The target is a SnoaL-like domain-containing protein from Actinomycetota; the chain used here may be one domain of it. The site is a largely helical patch of small and nonpolar side chains, bordered by charged ones, and the binder is a nanobody. Every structure and effect described here is a prediction, with no binding measurements behind it.

Target sequence: MAYDVEIVRRAFIAFEHRDAGALLEICSPHIVFEPVTARLAAGGEPYCGHAGMLRYLDDVARVWQELRPTPDRYRTGEGGLVVATGRVYAWGVGRVIDSPAGWLWRVEDGRITYGRVFGTAAGALEAAGMLTPDA

Starting nanobody: QVQLQESGGGLVQAGGSLRLSCVASGRIDDDYIMVWFRQAPGKERKFVAAIYGGRTYYAESVKGRFTISRDNAKNTVHLQMNSLKPEDTAVYYCHSSHLNRPPAYWGKGTQVTVSS

Residues are numbered sequentially along each chain, not by an antibody scheme. At the start, the binder's Ile33 (CDR1) and its Tyr52 and Tyr57 (CDR2) surround target Leu54. Framework Phe37 meets target His50, and Phe47 meets target Gly21 and Leu24. Binder Arg55 pairs with target Asp58, while CDR3 reaches target Pro29, Ala51 and the target's own Arg55. Each candidate carries swaps in the binder and is compared with the incumbent, the best design so far.

## Candidate 1: P103S

P103S, in CDR3, is computed to be strongly unfavorable. Pro103 only grazes target His30, yet with serine the binder has no reliable placement. So slight a contact does not explain this; proline may be restraining the loop.

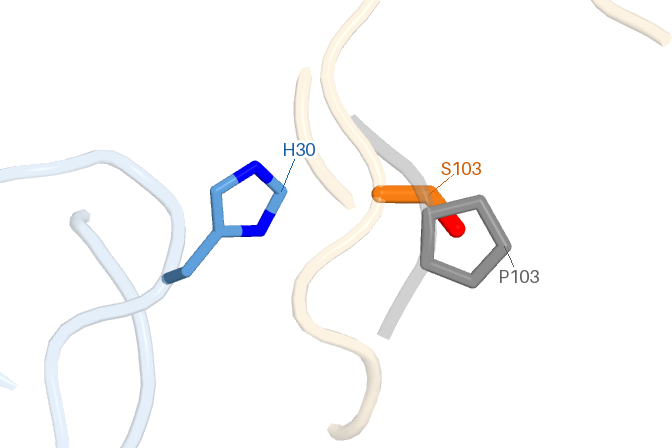
P103S beside target His30, with the old side chain gray, the new one orange and target residues blue. These views use one predicted model apiece and draw its polar contacts as dashes; only those that persist from model to model count as bonds in the text.

## Candidate 2: I33N

The CDR1 swap I33N is computed to be highly unfavorable. Ile33 rests against target His50, Ala51 and Leu54, whereas the asparagine variant cannot be placed with confidence. A polar amide probably suits this largely nonpolar surface poorly.

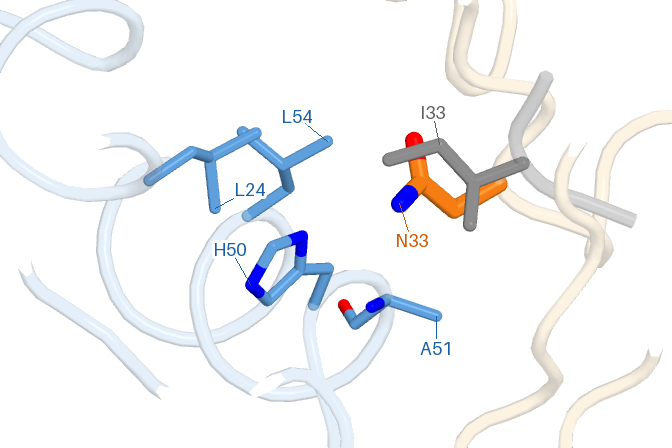
I33N with target Leu24, His50, Ala51 and Leu54.

## Candidate 3: R55H

For R55H, in CDR2, the computed effect is unfavorable. Binder Arg55 forms a salt bridge with target Asp58, and with histidine the binding mode becomes uncertain. Shorter and mostly neutral, histidine is unlikely to replace that charge pair.

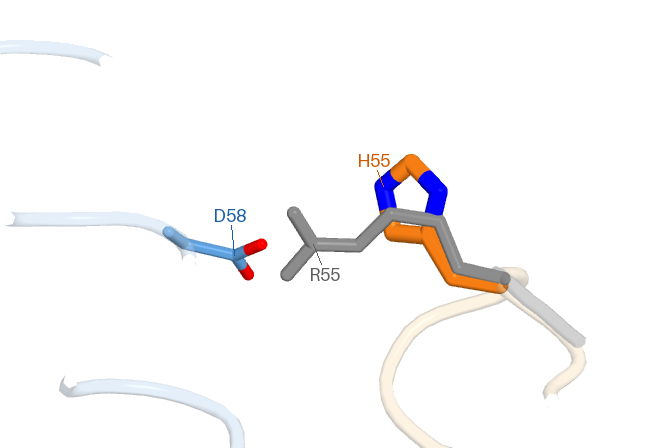
R55H near target Asp58.

## Candidate 4: Y52R/P102K

Y52R/P102K is computed to be very unfavorable. Binder Tyr52 lies against target Ala51 and Leu54, and Pro102 brushes target His30; the variant finds no dependable pose. Either swap could be responsible, and the starting design remains the incumbent.

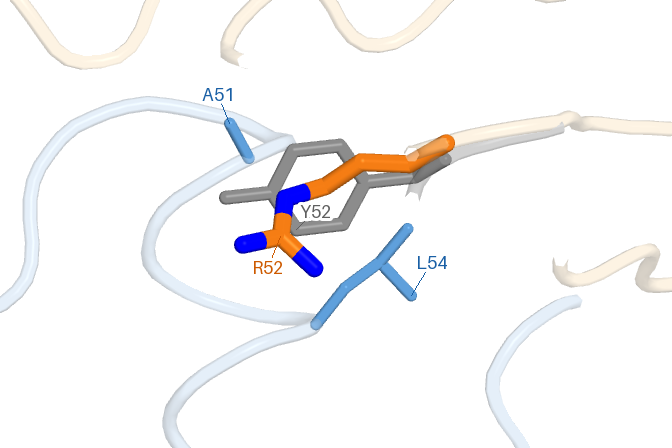
Y52R, laid onto the earlier design's pose, with target Ala51 and Leu54.

## Candidate 5: I33V/S97E

I33V/S97E is computed to be favorable and becomes the incumbent. Val33 keeps target Ala51 and Leu54 but releases His50. In CDR3, Ser97 hardly reaches His50, whereas Glu97 lies along target Gly49, His50 and Ala51 and hydrogen-bonds to the backbone of the last two. These residues begin a helix, where exposed amides typically welcome a carboxylate, though the two swaps' contributions cannot be separated.

Elsewhere, binder Phe37 gains target Pro29, Phe47 loses target Gly21, and Glu44 comes against the like-charged target Asp109.

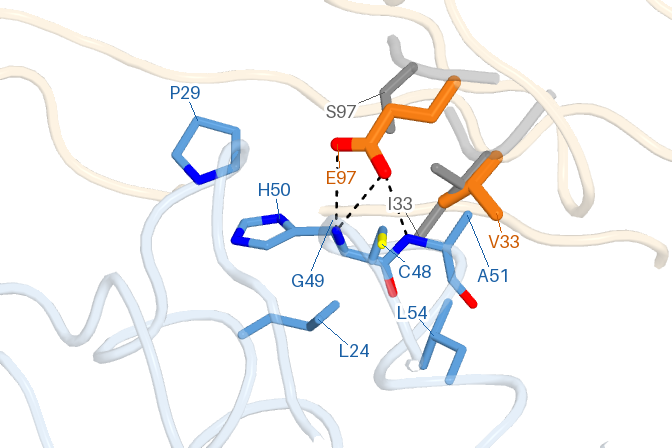
S97E and I33V with target residues including Gly49, His50, Ala51 and Leu54.

## Candidate 6: V35L

V35L, in CDR1, is computed to be strongly favorable and is carried forward. Val35 only skims target His50, while the longer leucine settles against it. As a lone swap it earns the credit, most likely by filling space beside the ring.

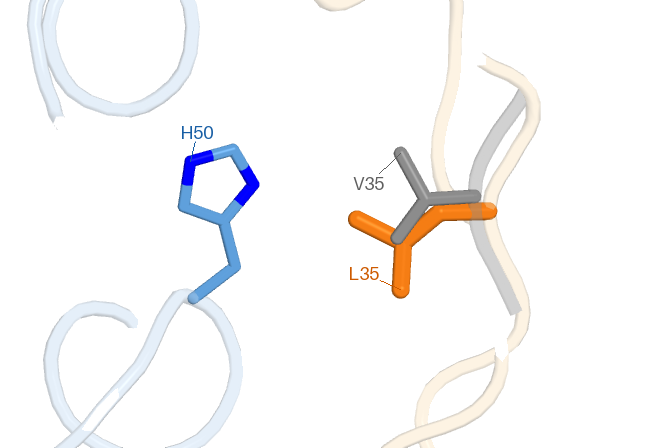
V35L beside target His50.

## Candidate 7: Y52H/Y57R/E97N

The computed effect of Y52H/Y57R/E97N is severely unfavorable. In the incumbent, Tyr52 contacts target Leu54, Tyr57 covers target Ala20 and Leu54, and Glu97 bonds to the target backbone. With all three replaced, no trustworthy pose emerges, perhaps because nonpolar cover and the carboxylate go together.

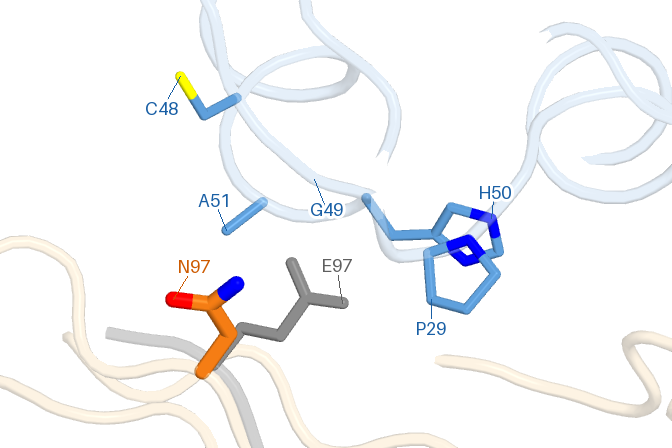
E97N, laid onto the earlier design's pose, with target Pro29, Cys48, Gly49, His50 and Ala51.

## Candidate 8: L99Y/P102K/P103E

Together, the CDR3 swaps L99Y/P102K/P103E are computed to be favorable, and all three enter the incumbent. Tyr99 keeps the backbone hydrogen bond that Leu99 makes to target Arg55, leans on that residue, and adds a hydrogen bond to target Asp58. Lys102 just reaches target Cys48, Glu103 has no persistent partner, and binder Tyr52 loosens from target Leu54.

The tyrosine's ring and hydroxyl offer the clearest explanation, although the swap is not isolated. Evidently neither proline is essential in this background.

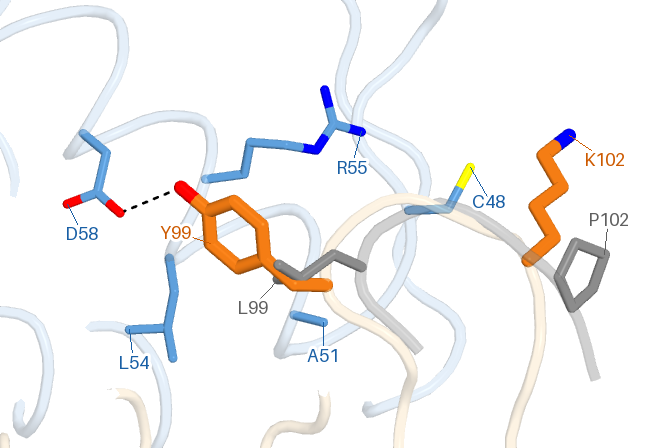
L99Y and P102K with target Cys48, Ala51, Leu54, Arg55 and Asp58.

## Candidate 9: Y58N/Y99L

Y58N/Y99L is computed to be unfavorable. Binder position 58, in CDR2, grazes target Gly21 with either side chain. Leu99 touches target Ala51 but gives up the tyrosine's contacts with target Arg55 and Asp58, the likelier cause of the decline.

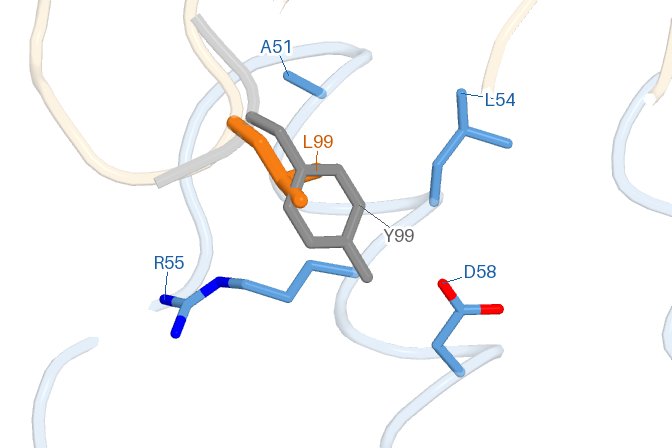
Y99L with target Ala51, Leu54, Arg55 and Asp58.

## Candidate 10: Y52F/E97D

Though conservative, Y52F/E97D is computed to be markedly unfavorable. Phe52 sits against target Ala51, Leu54 and Arg55, more closely engaged than the tyrosine. Asp97 keeps both backbone hydrogen bonds but no longer nestles against Ala51.

The pose shifts: binder Val33 gains target His50 and Phe47 gains target Gly21 and a backbone hydrogen bond to Glu25, while Phe37 leaves target Pro29 and Glu44 leaves target Asp109. The shorter acid may pull the binder out of position, but the contacts do not settle the cause.

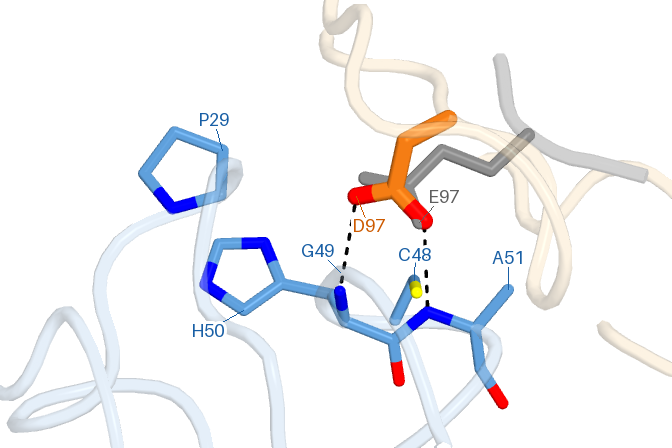
E97D with target Pro29, Cys48, Gly49, His50 and Ala51.

## Candidate 11: A50V/Y57V/A59E

In CDR2, A50V/Y57V/A59E is computed to be unfavorable. Binder Val50 adds only a faint touch on target Leu54. Val57 retains target Ala20 but loses the tyrosine's hold on Leu24 and Leu54, and binder Val33 also leaves Leu54. Glu59 takes alanine's place against target Glu25, bringing like charges together. Lost packing and repulsion may both contribute.

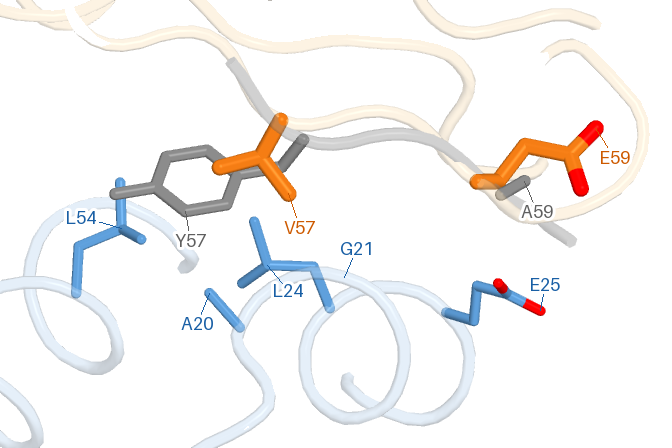
Y57V and A59E with target Ala20, Gly21, Leu24, Glu25 and Leu54.

## Candidate 12: V33I/L35V/Y52R

The computed outcome for V33I/L35V/Y52R is unfavorable. Ile33 regains target His50, and Arg52 turns a marginal contact into a salt bridge with target Asp58, but Val35 withdraws from His50. Given leucine's earlier benefit, its removal plausibly outweighs the new contacts.

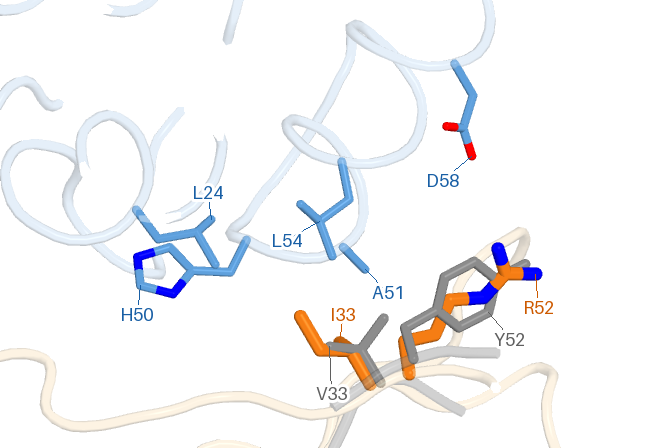
V33I and Y52R with target Leu24, His50, Ala51, Leu54 and Asp58.

## Candidate 13: Y58H/K102R

Y58H/K102R is computed to be about neutral, so the incumbent stands. Binder His58 loses a faint contact with target Gly21, while Arg102 lies more fully against target Cys48 than lysine does. Both positions appear peripheral.

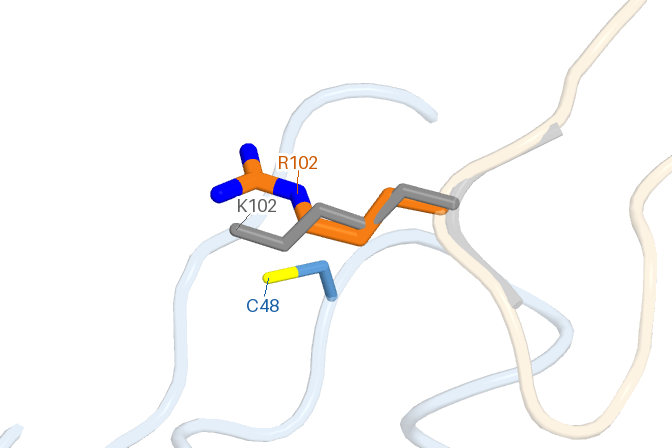
K102R beside target Cys48.

## Candidate 14: V33P/Y58D/E97R

V33P/Y58D/E97R is computed to be deeply unfavorable, with no credible placement on the target. The swaps remove Val33 from target Ala51 and Leu54, Tyr58 from near target Gly21, and Glu97 from the helix start. Arginine cannot accept the carboxylate's hydrogen bonds, and proline may distort CDR1.

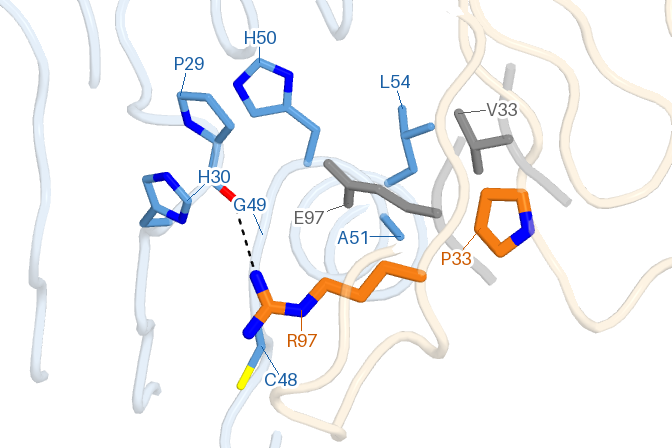
E97R and V33P with target residues including Gly49, His50, Ala51 and Leu54.

## Candidate 15: R55L/E97A

For R55L/E97A, the computed effect is strongly unfavorable. Binder Leu55 loses the salt bridge to target Asp58 and finds no lasting contact. Ala97 merely brushes target Ala51, without the backbone hydrogen bonds. Two polar anchors disappear at once, so their separate costs are unknown.

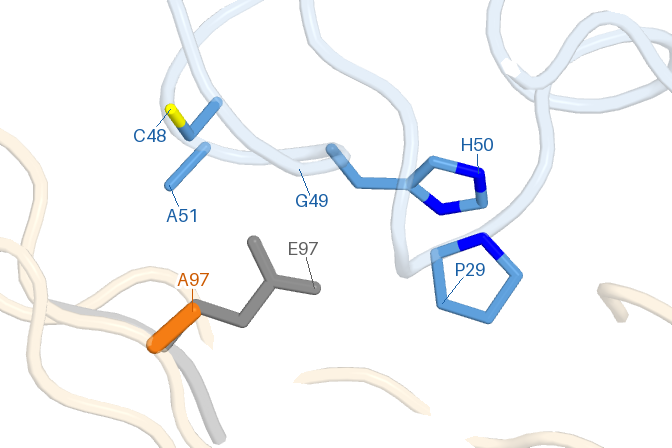
E97A with target Pro29, Cys48, Gly49, His50 and Ala51.

## Candidate 16: A59N

A59N is computed to make essentially no difference and is not kept. Asparagine rests against target Glu25 as alanine does, suggesting room for a modest, uncharged side chain.

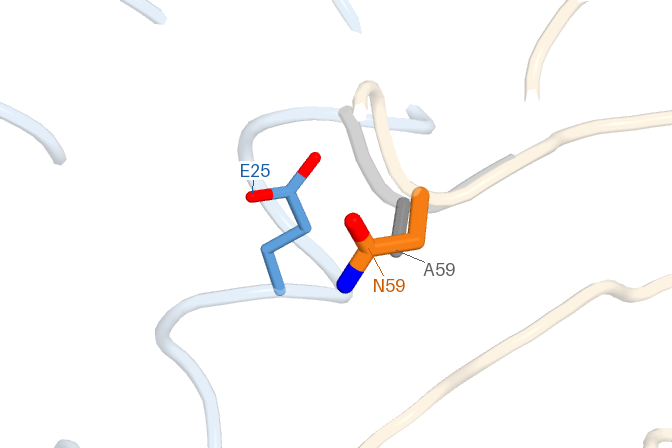
A59N beside target Glu25.

## The final design

The best design is candidate 8, carrying I33V/V35L/S97E/L99Y/P102K/P103E. It is computed to be far more favorable than the start, and its interface is predicted with confidence.

Final nanobody: QVQLQESGGGLVQAGGSLRLSCVASGRIDDDYVMLWFRQAPGKERKFVAAIYGGRTYYAESVKGRFTISRDNAKNTVHLQMNSLKPEDTAVYYCHSEHYNRKEAYWGKGTQVTVSS

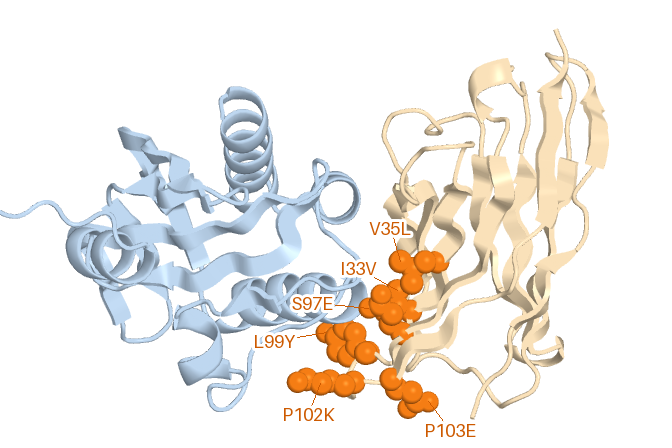
The final complex, with the target pale blue, the binder pale orange and side chains that differ from the start as orange spheres.

## What this target wants

The predictions favor nonpolar cover across the center of the site. Binder Leu35, the best-supported single gain, joins Phe37 and Phe47 around target His50. A small hydrophobic residue at binder position 33 meets target Ala51 and Leu54, and the broad ring of Tyr57 spans target Ala20, Leu24 and Leu54.

Around that core, they favor three polar anchors on the binder: Glu97 for the backbone of target His50 and Ala51, Arg55 for target Asp58, and Tyr99 for target Arg55 and Asp58. Binder positions 58, 59 and 102 seem more permissive. Like charges persist at the edge, with binder Glu44 near target Asp109 and Lys46 near target Arg111; neither is tested.

The predictions argue against asparagine at binder position 33, a return to valine at 35, and replacing Arg55. Candidates that replace Glu97, Tyr52 or Tyr57, or put an acid opposite target Glu25, also fare worse, though always with other swaps present. Extra contacts alone do not ensure a better predicted binder.